Binder design against a methylated-DNA--[protein]-cysteine S-methyltransferase

The target is a methylated-DNA--[protein]-cysteine S-methyltransferase from a Syntrophaceae bacterium.

Target sequence: MKPVYYTVASTAFGAAGVVWMQKDGSPTVMKICFPVEGEGTDNLVRRYFPGAEIRSHSNVEKVCHYLREYLAGDPPEFSLNMLDMRACSQFQRNVLILVWSIPRGMVGTYKGLAGKIRAPKGARAVGMALASNPFPLVIPCHRVIRTDGSLGGYGGGVEMKQNLLEIEGVLVNEKGKVLPRFFW

Starting minibinder: MLSEEELRRLMREQMERFARELREARGNPAARAAVRERYQIIMLRRFVPQPGFFEILDDLFDLFGPEI

Predicted complex (target, then binder):
């Protein structure tokens, strides 16, 4: 049983927990936990990984830096090679990798993504894959909305999803809709 | 490979468990989030890419609606 660690990153949206373990001498990130109302970051991490211990690592601090800079509006580049996607099904991995390709300042739709992965009837399954995204912000599932322009759900709440989109320059009108000019 | 009838029955059983666990976690946002993540992973890992999964999933979401 390999030990599981986490590092706390203070961000504009609260203390994020970056959960990681050693793999072949290098850290690999298993999950990024953002705060949920009424639950401290330590307790939230341990809900998913009961034996996780707080610990720092210089390469994990690069992920923490990315999260902080993202929420300040100008993140550095990030490589997917630090992410451990082994707990994701192949379907979910395909969805997450496609979402990673959506440019900042644009949005995709559940239906459009389903079509792109050659599962045209799979919009709900795409939604499930994104709702269980272990790597929010790094894999920008907040950039995926409904075809009618409404935001849909988000693990950190719809308000956080709207805030993230607005930080990226995507406008949400008074009816709660993203305008067509932002669609990827 | 499961028949469509067997797949629908198993997926419905999972959705019923999911709805029950969400009700049991009422008032605890972190617990509800964890329940949602676990059942989404179970559904995607256990039943995709079986033929008929997407159609059955749509039917079940219509049946359970806002409960999930």
């Amino acid at each position: 049983m390999k030990p599981v660690y986490y590092t706390v990153a203070s961000t504009a949206f609260g203390a994020a927990g970056v959960v990681w373990m050693q793999k072949d001498g290098s850290p690999t990130v298993m999950k990024i936990c953002f705060p949920v109302e009424g639950e401290g970051t330590d307790n939230l991490v341990r809900r998913y990984f009961p034996g996780a211990e707080i610990r720092s690592h210089s390469n994990v601090e690069k992920v923490c830096h990315y999260l902080r800079e993202y929420l300040a509006g100008d993140p550095p580049e990030f490589s997917l090679n630090m992410l451990d996607m082994r707990a994701c099904s192949q379907f979910q991995r395909n969805v997450l990798i496609l979402v990673w390709s959506i440019p900042r300042g644009m949005v995709g739709t559940y239906k459009g993504l389903a079509g792109k992965i050659r599962a045209p009837k799979g919009a709900r399954a795409v939604g499930m894959a994104l709702a269980s995204n272990p790597f929010p912000l790094v894999i920008p599932c907040h950039r995926v909305i409904r075809t009618d322009g409404s935001l849909g759900g988000y693990g950190g709440g719809v308000e956080m999803k709207q805030n993230l989109l607005e930080i990226e320059g995507v406008l949400v009108n008074e009816k709660g809709k993203v305008l067509p000019r932002f669609f990827w | 490979m499961l028949s469509e009838e067997e797949l629908r029955r198993l997926m419905r059983e999972q959705m019923e468990r999911f709805a029950r666990e969400l009700r049991e976690a009422r008032g605890n946002p972190a617990a509800r989030a964890a329940v949602r993540e676990r059942y989404q992973i179970i559904m995607l890992r256990r039943f995709v890419p079986q033929p008929g999964f997407f159609e059955i999933l749509d039917d079940l979401f219509d049946l359970f609606g806002p409960e999930i």

Every structure and binding effect described here is computed, not measured.

The first design puts glutamine in place of the binder's Pro29 and Arg45, and leucine in place of Phe54. On the target, Pro29 grazes Val36 and Glu37, Arg45 hydrogen-bonds to the Ala87 backbone, and Phe54 packs against Phe91, Ala119, Lys121, Gly122 and Ala125. For binding, the combination is predicted to be strongly detrimental. No reliable complex emerges. Leucine may underfill the broad phenylalanine site, though any of the substitutions could be responsible.

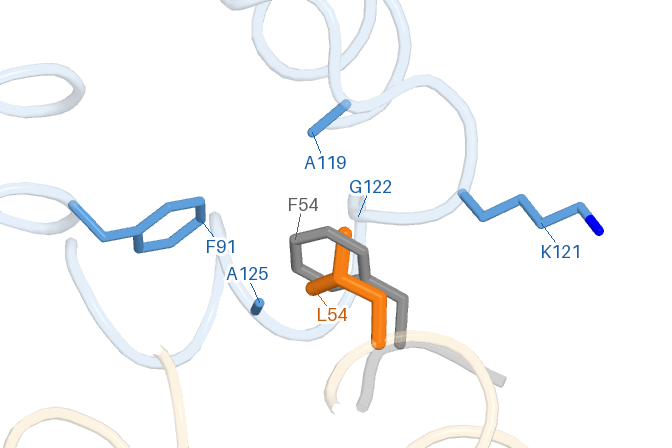
Leucine in place of Phe54 near target Phe91, Lys121 and Ala125, with the old side chain gray, the new one orange and the target blue. Throughout, dashed lines are the polar contacts of just the one model drawn; the text follows the consensus of the predictions, so the two can differ.

The next design has aspartate in place of Asn28, a binder loop residue that brushes target Arg47. With it, the binder is predicted to hold the target much less firmly. Its placement becomes uncertain, which so marginal a contact does not explain.

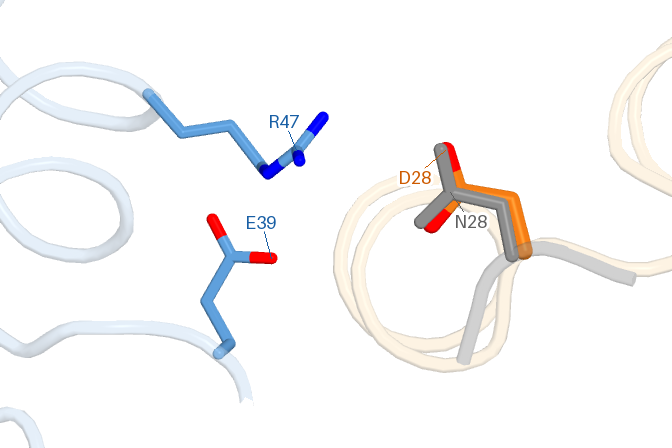
Aspartate in place of Asn28, with target Glu39 and Arg47.

Next come valine in place of Ile41, glutamate in place of Leu44 and isoleucine in place of Phe61. On the target, Ile41 meets Ser132, Leu44 lies against Phe91, Ala125, Met128 and Ala129, and Phe61 covers Arg124 and Met128. These substitutions severely compromise predicted affinity. No convincing arrangement is found. A charge at the nonpolar Leu44 site is a plausible cause, but is not tested alone.

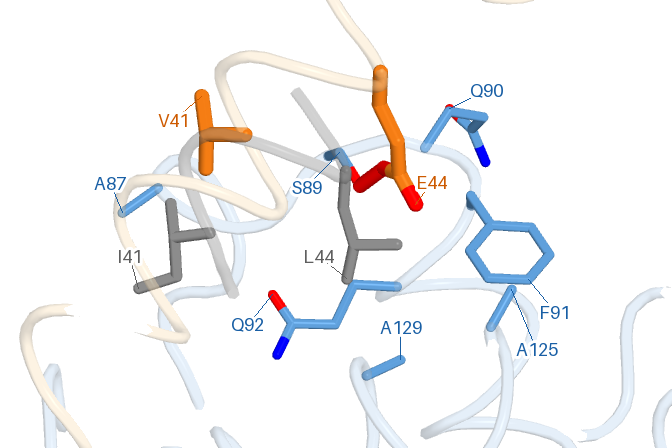
Glutamate in place of Leu44 and valine in place of Ile41, near target Phe91, Ala125 and Ala129.

Threonine is then tried in place of Gln40, which rests on target Met128 from the binder's second helix. Predicted affinity improves. Thr40 keeps that contact and also packs against and hydrogen-bonds to target Ser132. Elsewhere, binder Ala30 trades target Val36 for Arg47, and binder Leu44 loses touch with target Met128. A shorter polar side chain may let the helix sit more comfortably. This design becomes the parent sequence.

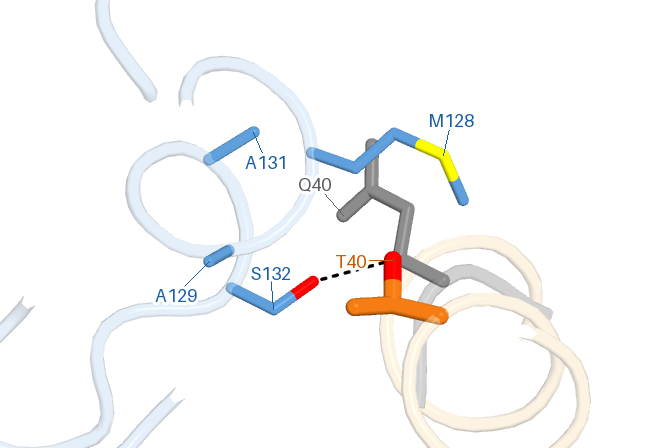
Threonine in place of Gln40, with target Met128 and Ser132.

The following design has asparagine in place of Ala33, lysine in place of Arg45 and histidine in place of Phe54. On the target, Ala33 skims Tyr48, Arg45 engages the Ala87 backbone and Ser89, and Phe54 occupies its site by Phe91. The short version: likely much worse binding. The model cannot settle on a complex. Histidine is more polar than phenylalanine and lysine has fewer hydrogen-bond donors than arginine, so either could contribute.

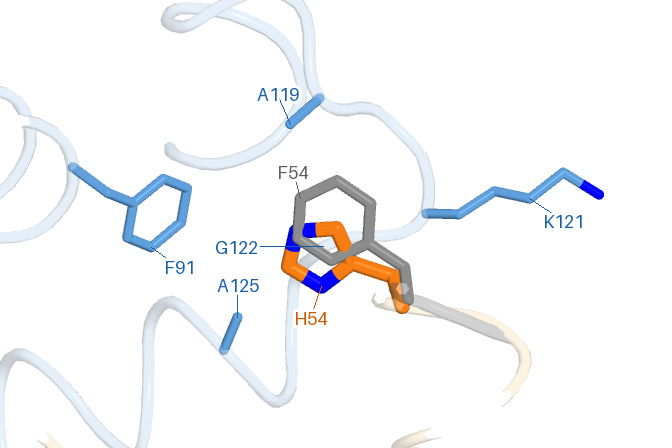
Histidine in place of Phe54, overlaid on the parent's pose near target Phe91, Lys121 and Ala125.

Next are serine in place of Thr40, alanine in place of Ile41 and alanine in place of Leu63. Thr40 contacts target Met128 and Ser132, Ile41 now only grazes target Ala87, and Leu63 has no persistent partner on the target. The model expects binding to rise. Ser40 stays on Met128 but lets go of Ser132, so that hydrogen bond appears dispensable. Ala41 just reaches Ser132, and Ala63 makes no lasting contact. Binder Leu44 regains target Met128, while binder Ala30 leaves target Arg47. Reduced bulk may ease the fit, though no single substitution can be credited. All three pass into the parent sequence.

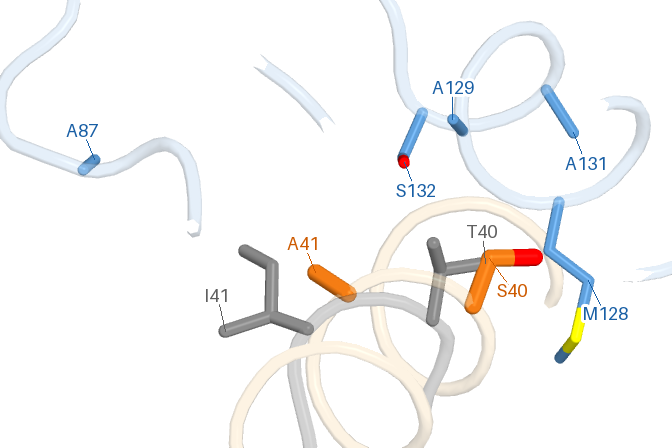
Serine in place of Thr40 and alanine in place of Ile41, near target Ala87, Met128 and Ser132.

Aspartate is then tried in place of Ala41, which lightly touches target Ser132. For binding, it is predicted to be about neutral. Asp41 makes the same faint contact, suggesting a position exposed enough to tolerate a charge. The parent sequence keeps alanine.

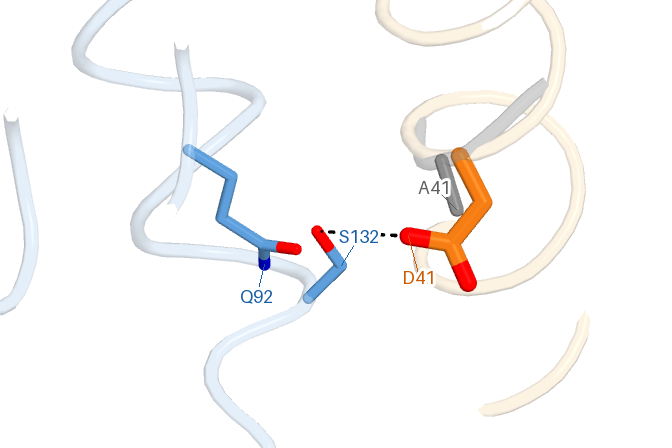
Aspartate in place of Ala41, with target Gln92 and Ser132.

The next design has glutamine in place of Leu57, which packs from the binder's third helix against target Arg124, Ala125 and Met128. With it, the binder is expected to hold the target far less firmly. No dependable binding mode remains. Glutamine is similar in size, so the likely problem is a polar amide where the surface favors hydrocarbon.

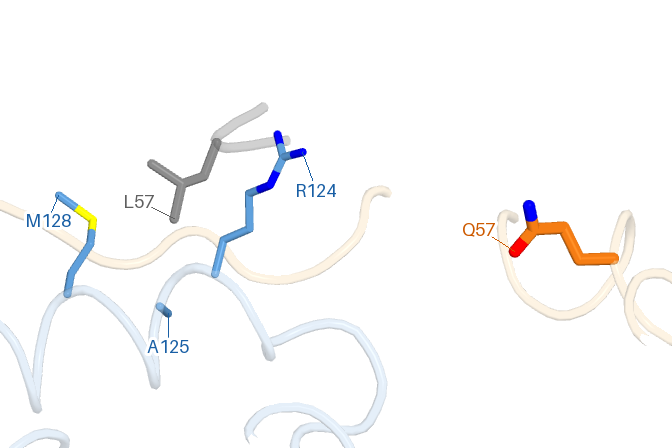
Glutamine in place of Leu57, overlaid on the parent's pose beside target Arg124, Ala125 and Met128.

Another design combines isoleucine in place of Leu57, phenylalanine in place of Asp58 and alanine in place of Pro66. Leu57 packs as before, Asp58 shares a backbone hydrogen bond with target Arg124, and Pro66 has no stable target contact. The combination sharply compromises predicted affinity. The complex is poorly defined. Isoleucine's different branching may fit badly, or losing an acid beside the arginine may matter.

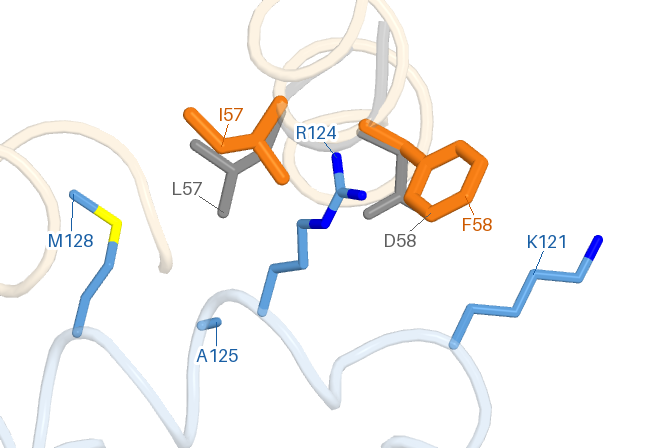
Phenylalanine in place of Asp58 and isoleucine in place of Leu57, overlaid on the parent's pose near target Arg124 and Met128.

Tyrosine is next tried in place of Pro29, which skims target Glu37 from the start of the second helix. Predicted affinity is roughly maintained. Tyr29 packs against target Val36 and hydrogen-bonds to the backbone of target Tyr154, Gly155 and Gly157. These contacts bring no clear gain, perhaps because bonds at the interface edge merely replace those to water. The parent sequence keeps proline.

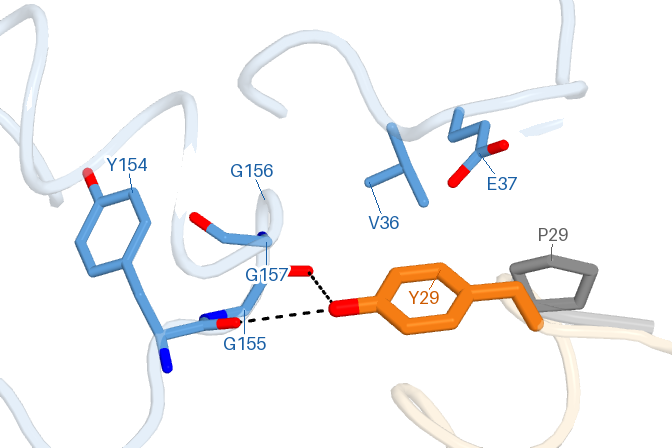
Tyrosine in place of Pro29, with target Val36, Tyr154, Gly155 and Gly157.

Then come phenylalanine in place of Arg45, valine in place of Phe53 and alanine in place of Leu57. On the target, Arg45 bonds to the Ala87 backbone, Phe53 brushes Ala125, and Leu57 lies on Arg124, Ala125 and Met128. In short, much worse binding is likely. The binder finds no trustworthy placement. Phenylalanine cannot supply arginine's hydrogen bond and alanine probably leaves a gap, but their effects cannot be separated.

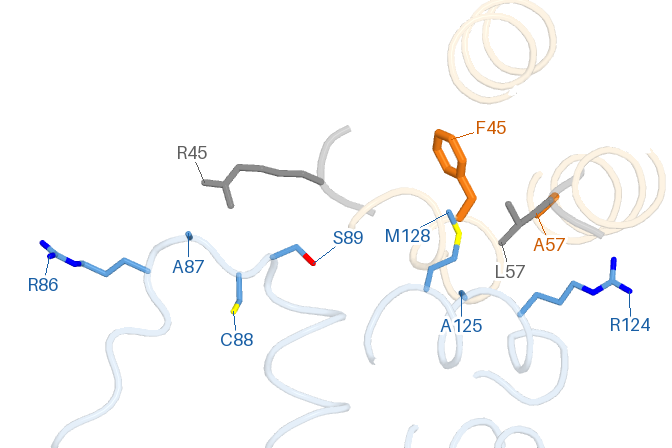
Phenylalanine in place of Arg45 and alanine in place of Leu57, overlaid on the parent's pose near target Ala87, Arg124 and Met128.

The next design has methionine in place of Ala33, glutamine in place of Asp58 and tryptophan in place of Asp62. Ala33 grazes target Gly155, while Asp58 has its backbone hydrogen bond to target Arg124 and Asp62 forms a salt bridge with it. The model expects binding to fall steeply. It offers no credible complex. Removing both acids may leave the arginine's charge uncompensated, though the added bulk could also interfere.

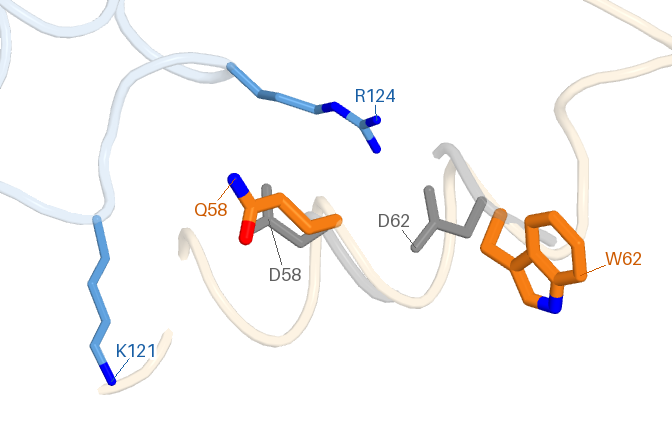
Glutamine in place of Asp58 and tryptophan in place of Asp62, overlaid on the parent's pose beside target Lys121 and Arg124.

A further design puts tryptophan in place of Leu44 and glutamine in place of both Phe54 and Asp58. Leu44 contacts target Phe91, Met128 and Ala129, Phe54 also meets Phe91, and Asp58 engages target Arg124. For binding, the set is predicted to be highly detrimental. The docking is unreliable. Tryptophan may crowd the leucine site while glutamine strips away aromatic packing, but neither is isolated.

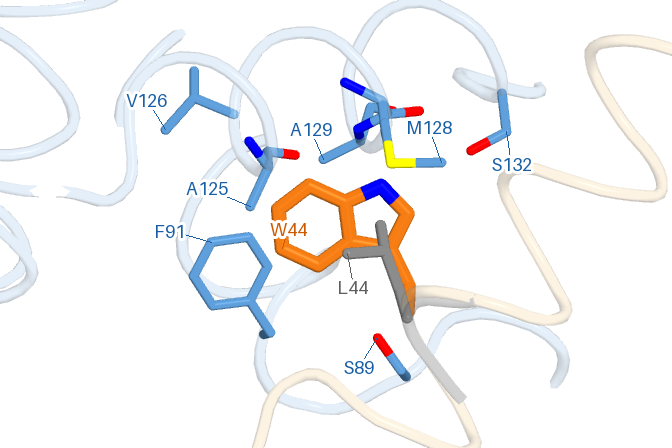
Tryptophan in place of Leu44, overlaid on the parent's pose near target Phe91, Met128 and Ala129.

Alanine is then tried in place of Asn28, still only at the fringe of target Arg47. With it, the modelled binder holds the target much less firmly. Ala28 makes no consistent target contact, which hardly explains so large a change. Since aspartate also fares poorly, asparagine may specifically support the binder loop leading into the second helix.

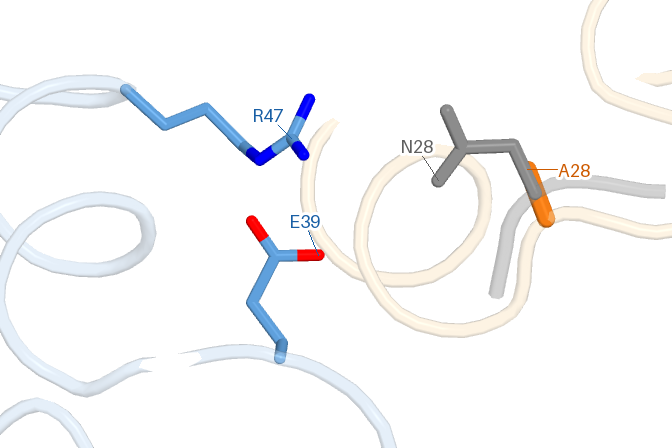
Alanine in place of Asn28, with target Glu39 and Arg47.

Isoleucine in place of Pro29 is next combined with arginine in place of both Ala30 and Leu44. On the target, Pro29 skims Glu37, Ala30 sits against Val36 and Glu39, and Leu44 packs on Phe91, Met128 and Ala129. These substitutions greatly compromise computed affinity. No well-defined complex results. Arginine may be too large for position 30 or, like glutamate, too polar for position 44.

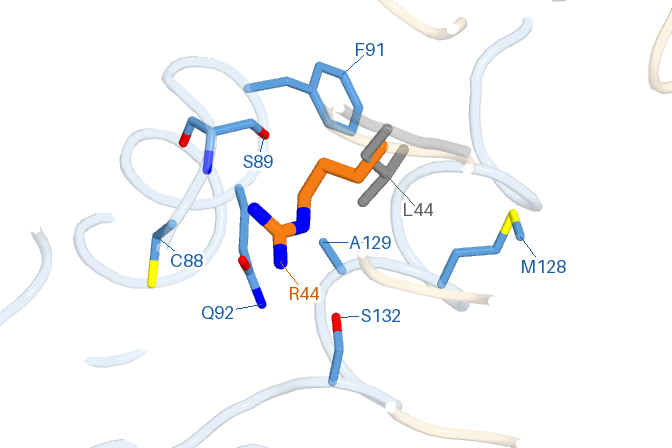
Arginine in place of Leu44, overlaid on the parent's pose near target Phe91, Met128 and Ala129.

The best design overall carries serine in place of the original Gln40 and alanine in place of both Ile41 and Leu63. It is predicted to bind far better than the starting minibinder, with a confidently modelled interface.

Final sequence: MLSEEELRRLMREQMERFARELREARGNPAARAAVRERYSAIMLRRFVPQPGFFEILDDLFDAFGPEI

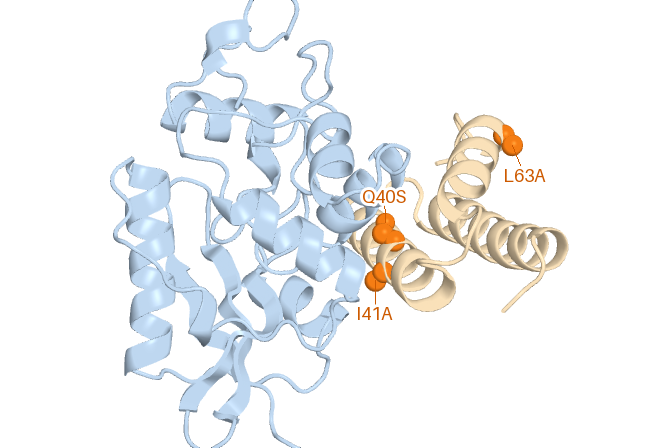
The whole final complex, with the target pale blue, the binder pale orange and side chains that differ from the start as orange spheres.

The predictions favor nonpolar cover over target Phe91 and the helix bearing Ala125 and Met128, supplied by binder Leu44, Phe54, Leu57 and Phe61, with Met43 and Val48 alongside. Only Leu57 is tested alone, so the case for the others rests on contacts and combined substitutions. Around this patch, the favored design pairs binder Glu37 with target Lys31 and Tyr48, binder Arg45 with the target Ala87 backbone, binder Glu55 with target Lys121, and binder Asp58 and Asp62 with target Arg124. Binder Ala30 and Ala34 provide close packing against target Val36, Glu39 and Tyr48.

A short hydroxyl-bearing side chain is favored at binder position 40, while position 41 accepts alanine or aspartate, and tyrosine at 29 adds contacts without predicted benefit. The predictions argue against polar or oversized residues in the nonpolar patch, removing the acids beside target Arg124, and replacing binder Asn28, however slight its contact looks.